The target is a very-short-patch-repair endonuclease, or possibly one domain of it: MLRMLRAQKSSGTSLSSESSSGYPHICFGGRASTSTFRNRVRMTIVEVTRRAGGIVPTRALRAAGFSDHAIRQALATRQIYRVRKGWVATRDVDPAVIRAVRARGVLTCLSEAIRRGLWAIDDGQIHIAARKHAGGIKSTGCVVHWAEPAIPRHPDVAADSLENCLLLVADCQPHERAVVIWESAMNKALVTAESMGRLPLSRRARAVLATAAPWSDSGLESIAMTRLRFLDVRILQQIVIAGRPVDLLIGDRLVVQIDGGHHVGPQRDKDIAHDALLITMGYVVIRVSYDQVVNHWPEVQHRIMQAVAQGVHLAA

The starting design was a 65-residue minibinder: MKKIKKEFKKVFKELEKNFKEESDEYKNFEELFKQAKDKKEKKVILKLLKRFYKLLEEEKEELKQ

Modelled complex:
């Protein structure tokens, strides 16, 4: 089921991180090379608007050096069109983004996930975020998210960052649907379990991460760390022992190694050799698969609890 | 030993009553308590059971808010 949805979507891109006006504008020079250089670095209103994602406030066009007259001319010649007071767009902008700007919000959550081509089931609604101090948001027919964003929103954007989008999806959508969306973003290499794990995750977002990235080192470690809190023993992550990091060190000498779904071939041979060296050094090693962590946790818990109850995790 | 065994049964019964869906995970405590060779191991297992129950209660309260 998840793979079928993945095959039918393609993603769009945005250049919202690029400067709108940082280029030195060389006055039109009589020398062909000077004149050509100024013309090459100057962009049209249409080009600036497209690089900003196809929709932009007119204040950003002024900041880029376009006069009010140039903006009116571009409107009159239909190179851009007015979405609402203070906002213009090119003709090929996704209608969801237009709808968000007209509602005086920022496209986010499920709607932005769909626009980015993530594996998402449309709920038939437009999801927007309220701008800070937004009076007059027009929410008819929209789902409005009022939460403070984890990543600040630039006033000139019409669509949210991917990270804010994913965090809102986790709080807004059913767990299983949110997991699919997060898996899609990770499969497309747009975020990592590590990058998402560093954000201020809600309880729901932590659950989504743990489910979506069970074979990533960060996701599997997060599940294990959460489930092992009851041990009330120091657990360290990613400590280098014998030249390689171990996943978990419980107490002084109990190592737990967690295999992600990618530990095959030469990597498995290195894992076996490392475990053997750890054992020679006096560590006790418990190696578990991602399947055991995710689907057979009671058996993993039993092994670890037994070792702790017997004091195996303590130095002599 | 009688006090440790009595306290274990008390906490375990409360856990079974309040958290039935966690049955596979908390059955480990009963199995390990029975298998434990001495009072020291039983005492550790009882401590872990109490901590496990407390964390489940805290998680339940967080979900209500």

The site lay mainly on a helical stretch of the target from Trp297 to Gln310, together with nearby Phe230 and Leu231. The binder's second helix ran past the target's Trp297, Pro298, His302 and Met305, while its third helix covered Phe230, Leu231, Ala309 and Gln310. All structures and binding effects described here were predicted by computation, and none is an experimental finding.

## Trial 1: position 25

The predicted effect of E25F on affinity was beneficial. Glu25, in the binder's second helix, had rested against the target's Trp297 and made a backbone hydrogen bond with Gln301. Phe25 kept both and also reached the target's Pro298, Leu5 and Gln8. An aromatic ring probably suited the nonpolar faces of tryptophan and proline better than a charged carboxylate did. This variant became the best design so far.

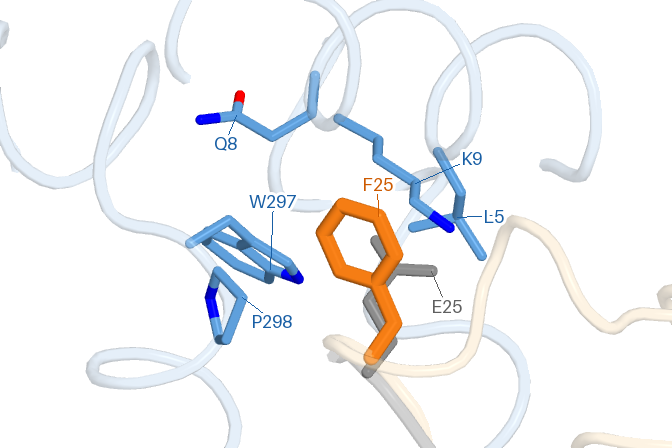
E25F near the target's Leu5, Gln8, Trp297 and Pro298, with the old side chain gray, the new one orange and target residues blue. Dashes in these pictures mark polar contacts in a single prediction; some don't hold up in repeat predictions, and the text doesn't count them.

## Trial 2: positions 25, 29 and 44

In the F25V+F29M+V44L variant, the binder's modelled hold on the target was far weaker. No reliable binding arrangement emerged, so new contacts could not be read. The binder gave up the Phe25 ring beside the target's Trp297 and the Phe29 ring beside Phe230 and Met305, while position 44 grew next to Ala309. Losing aromatic surface was a plausible cause, but no single mutation could be blamed.

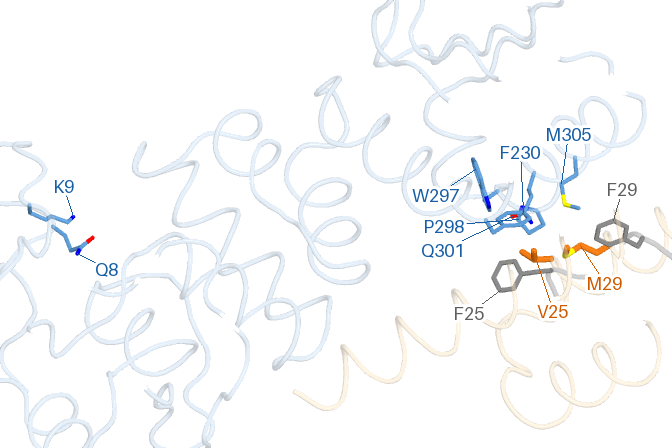
F25V and F29M, with target residues including Phe230, Trp297, Pro298 and Met305.

## Trial 3: positions 25, 47 and 59

The F25Y+K47R+E59L variant, set against the best design so far, was predicted to bind about equally well. The binder shifted, but its Tyr25 still lay against the target's Trp297 and Pro298, and its Arg47 formed a salt bridge with Asp232. Leu59 lost the hydrogen bonds that the binder's Glu59 had made to the backbone of the target's first three residues. Gains and losses may have cancelled, and the mutations were not kept.

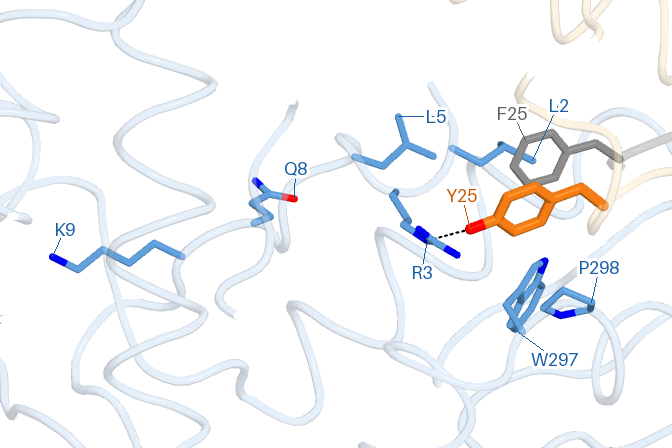
F25Y, with target residues including Leu2, Arg3, Trp297 and Pro298.

## Trial 4: position 55

L55I had essentially no expected effect on affinity. In the binder's third helix, Ile55 touched the target's Arg229 and Phe230 as leucine had, though it no longer reached Met1. Either of these similarly sized nonpolar side chains seemed adequate, and leucine stayed.

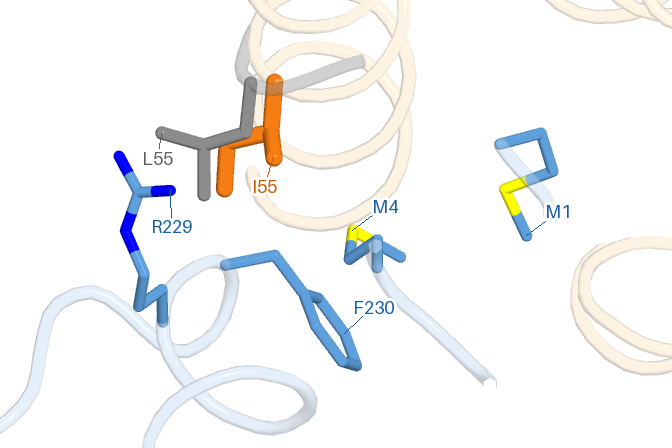
L55I beside the target's Met1, Arg229 and Phe230.

## Trial 5: positions 24, 44 and 59

With D24H+V44I+E59L, the binder's predicted grip was weaker. His24 only grazed the target's Pro298, as aspartate had, and Ile44 still met Ala309. Leu59 again lost the hydrogen bonds to the target's N-terminus, and the binder shifted. Since E59L had also appeared in a neutral variant, that loss alone was an unconvincing explanation. The set was dropped.

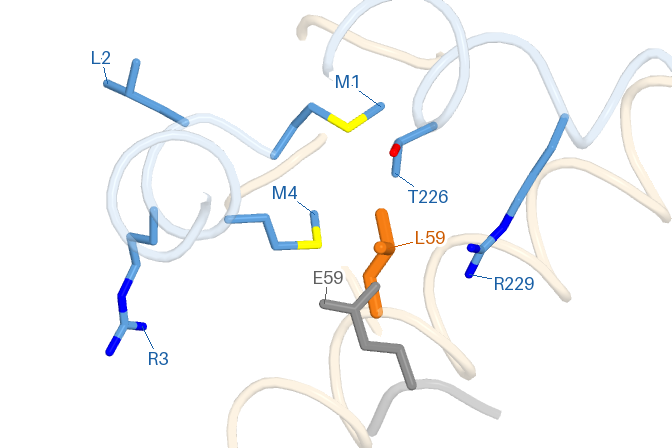
E59L, with target residues including Met1, Leu2, Arg3 and Arg229.

## Trial 6: position 21

The E21K variant was computed to be an equivalent binder to the best design so far. This binder loop position went from brushing the target's Arg6 to brushing Lys9. Such marginal contact probably explained why reversing the charge mattered so little. Glu21 was retained.

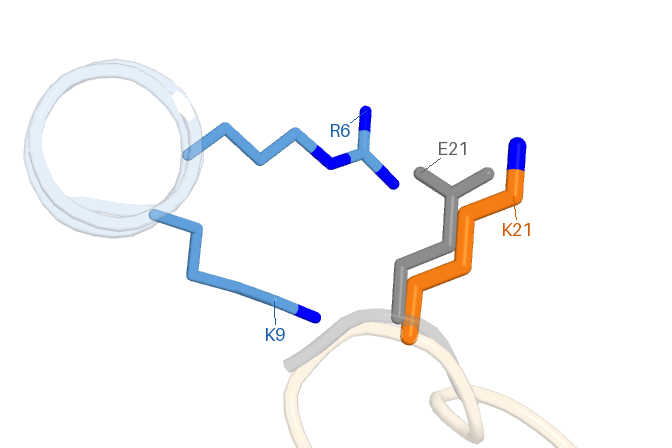
E21K near the target's Arg6 and Lys9.

## Trial 7: positions 51, 58 and 63

The modelled effect of R51N+E58K+L63A on affinity was favorable. The binder's Arg51 had lain against the target's Phe230 and formed a salt bridge with Asp232. Asn51 gave up that bridge, stayed against Phe230 and made a hydrogen bond to its backbone, a role well suited to a short amide. Neither Lys58 nor Ala63 held any lasting contact with the target. Asn51 was thus the most visible change at the interface, but its contribution was not isolated. All three mutations joined E25F in the best design so far.

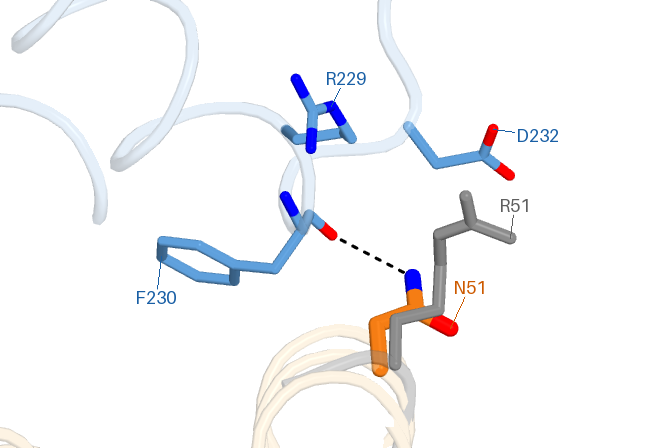
R51N beside the target's Arg229, Phe230 and Asp232.

## Trial 8: positions 24, 32 and 41

In the D24P+L32I+E41R variant, the binder was predicted to hold the target more weakly. Ile32 kept leucine's contacts with the target's His302, Met305 and Gln306, but Arg41 only skimmed Gln310, where glutamate had sat closely. The binder's Leu48 also lost contact with the target's Met305. Proline, which lacks a backbone NH, might have disturbed the second helix, although the causes could not be separated. None of the three was kept.

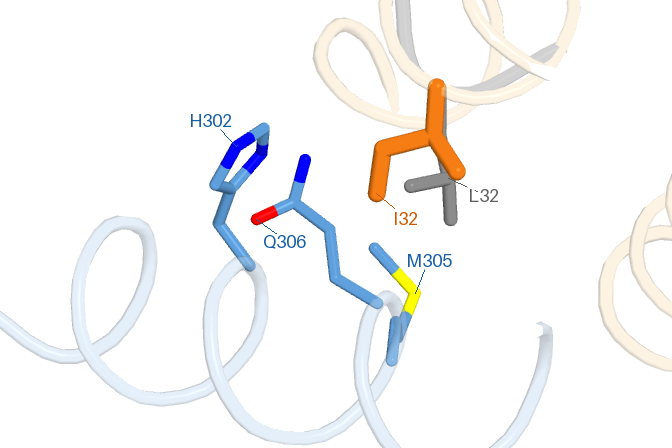
L32I against the target's His302, Met305 and Gln306.

## Trial 9: position 2

Compared with the best design so far, the K2M variant had about the same predicted affinity. Position 2, in the binder's first helix, made no sustained contact with the target as either residue, so methionine apparently had nothing to bury itself against. Lysine stayed.

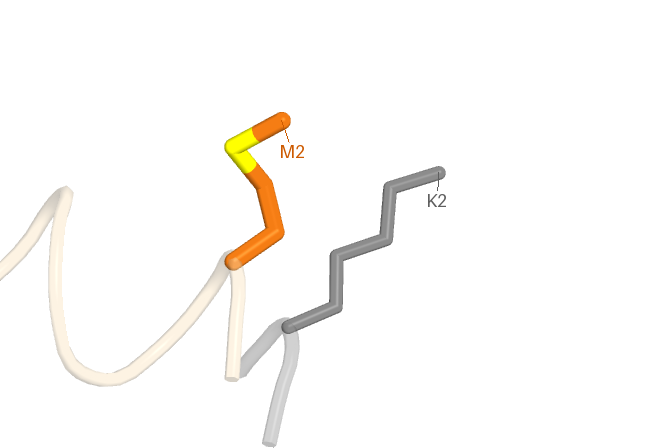
K2M, with no target residue close enough to be drawn.

## Trial 10: position 57

No real effect on affinity was expected from E57M. Neither side chain engaged the target from this spot in the third helix. Contacts appeared elsewhere, including a salt bridge between the binder's Glu22 and the target's Arg6, but brought no net advantage, and the mutation was left behind.

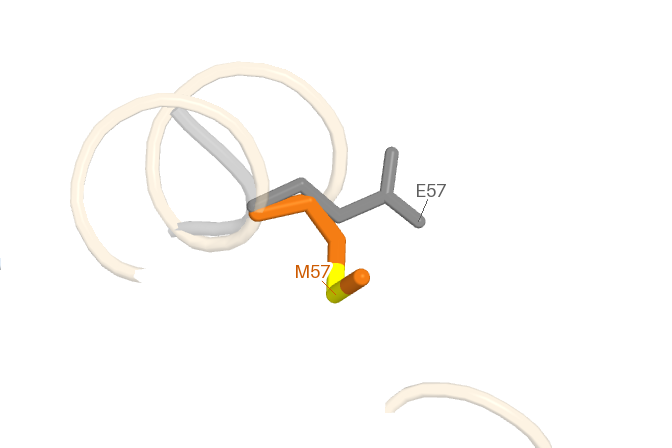
E57M, with no target residue within drawing range.

## Trial 11: position 52

With F52V, the binder's computed hold on the target was far weaker. Val52 still touched the target's Phe230, but the binder shifted: its Phe25 lost the target's Pro298, and its Leu48 lost Met305. The small valine probably could not replace the broad contact between two aromatic rings, which may have helped seat the whole binder. Phe52 remained.

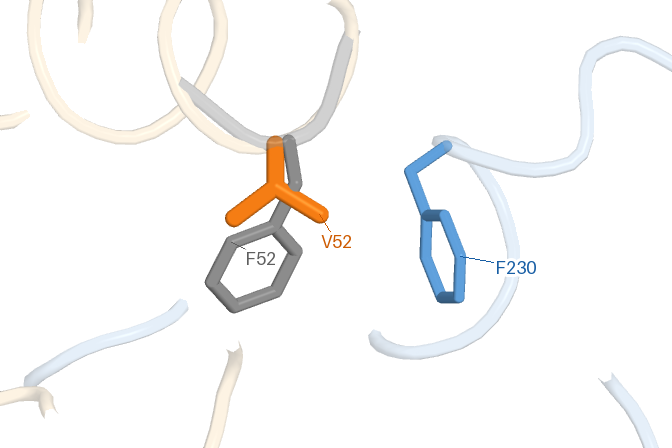
F52V next to the target's Phe230.

## Trial 12: positions 24, 25 and 28

The D24N+F25L+N28Q variant was predicted to be a weaker binder than the best design so far. Leu25 kept contact with the target's Pro298 but lost Trp297 and the backbone hydrogen bond with Gln301. The binder shifted, its longer Gln28 touching the target's Pro298 and hydrogen bonding to His302, while Asn24 stayed peripheral. The result fitted a preference for a ring at position 25 without proving it, and the set was discarded.

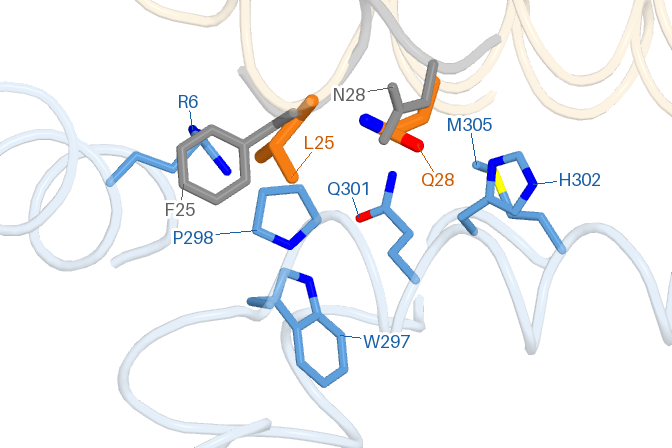
F25L and N28Q, with target residues including Trp297, Pro298, Gln301 and His302.

## Trial 13: positions 24, 41 and 51

The predicted effect of D24L+E41D+N51S on affinity was severely detrimental. The binder could not be placed on the target with confidence, leaving no new contacts to inspect. Shorter side chains at binder positions 41 and 51 might have fallen short of the target's Gln310 and Phe230, but Leu24 could also have contributed. These mutations were not carried forward.

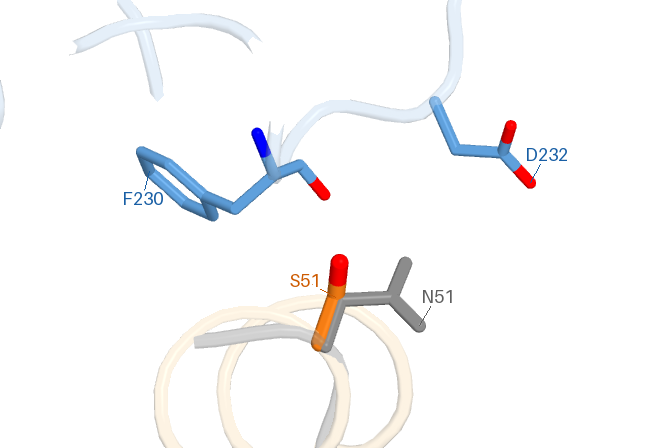
N51S near the target's Phe230 and Asp232.

## Trial 14: position 32

In the L32F variant, the binder's modelled hold was far weaker. Phe32 kept leucine's contacts with the target's His302, Met305 and Gln306 and added Ala309, so lost contacts did not explain the result. The bulky, rigid ring may have fitted poorly against this helix. Leucine was kept.

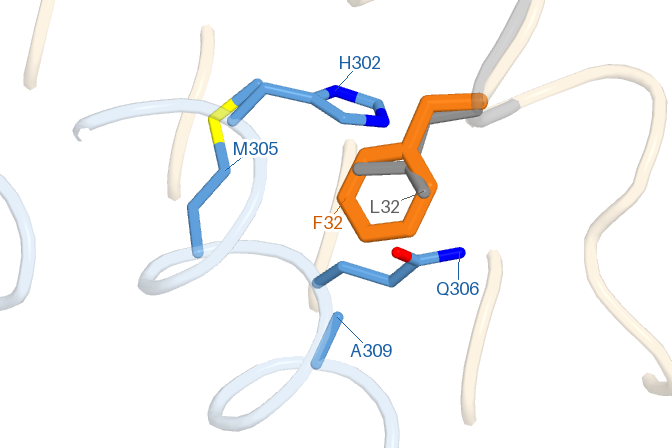
L32F beside the target's His302, Met305, Gln306 and Ala309.

## Trial 15: position 35

The Q35K variant was expected to bind about as well as the best design so far. Neither residue at this position in the second helix stayed in touch with the target, so the added charge apparently found no partner. Gln35 was retained.

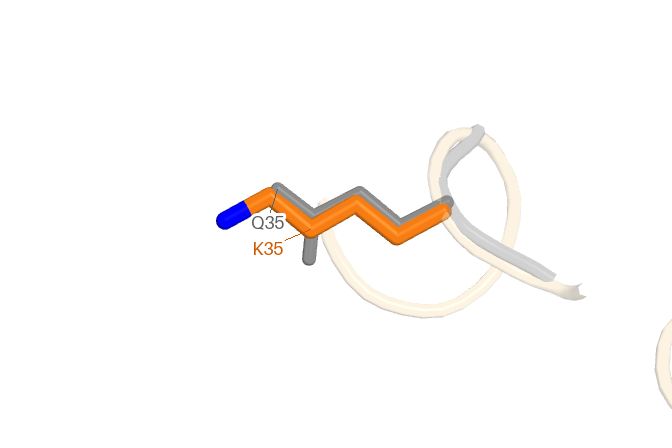
Q35K, with no target residue near enough to be shown.

## The final design

The best design overall carried E25F+R51N+E58K+L63A, had a confidently modelled interface and was predicted to bind far better than the start: MKKIKKEFKKVFKELEKNFKEESDFYKNFEELFKQAKDKKEKKVILKLLKNFYKLLEKEKEEAKQ

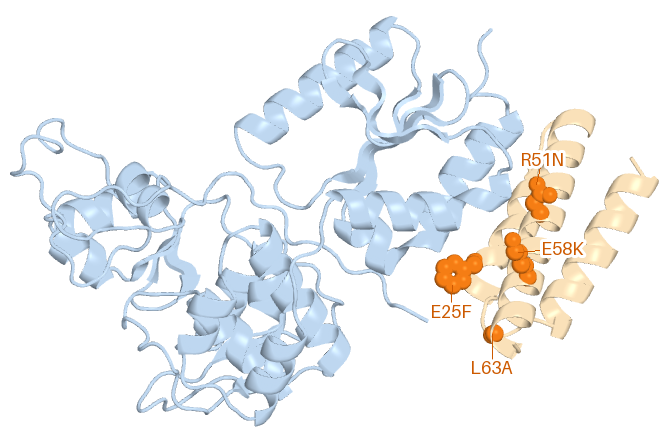
The whole final complex, with the target pale blue, the binder pale orange and the side chains that differ from the start as orange spheres.

## What this target wants

The predictions favored a mostly nonpolar binder face with two aromatic anchors: Phe25 against the target's Trp297 and Pro298, and Phe52 against Phe230. Single mutations supported both, and tyrosine at 25 appeared tolerable in combination. At binder position 32 they favored leucine, facing the target's His302, Met305 and Gln306.

The binder's Phe29, Val44, Ile45 and Leu48 completed the nonpolar face over the target's Phe230, Leu231, Met305 and Ala309. Its polar contacts included Asn28 by the target's His302, Glu41 by Gln310 and Asn51 bonded to the Phe230 backbone. None of these seven binder positions was tested alone, so their preferences were less certain.

The predictions argued against shrinking position 52 to valine or enlarging position 32 to phenylalanine and, more tentatively, against aliphatic residues at 25. Changes at the peripheral binder positions 2, 21, 35 and 57 offered no predicted gain, and extra contacts or salt bridges were no guarantee of tighter predicted binding.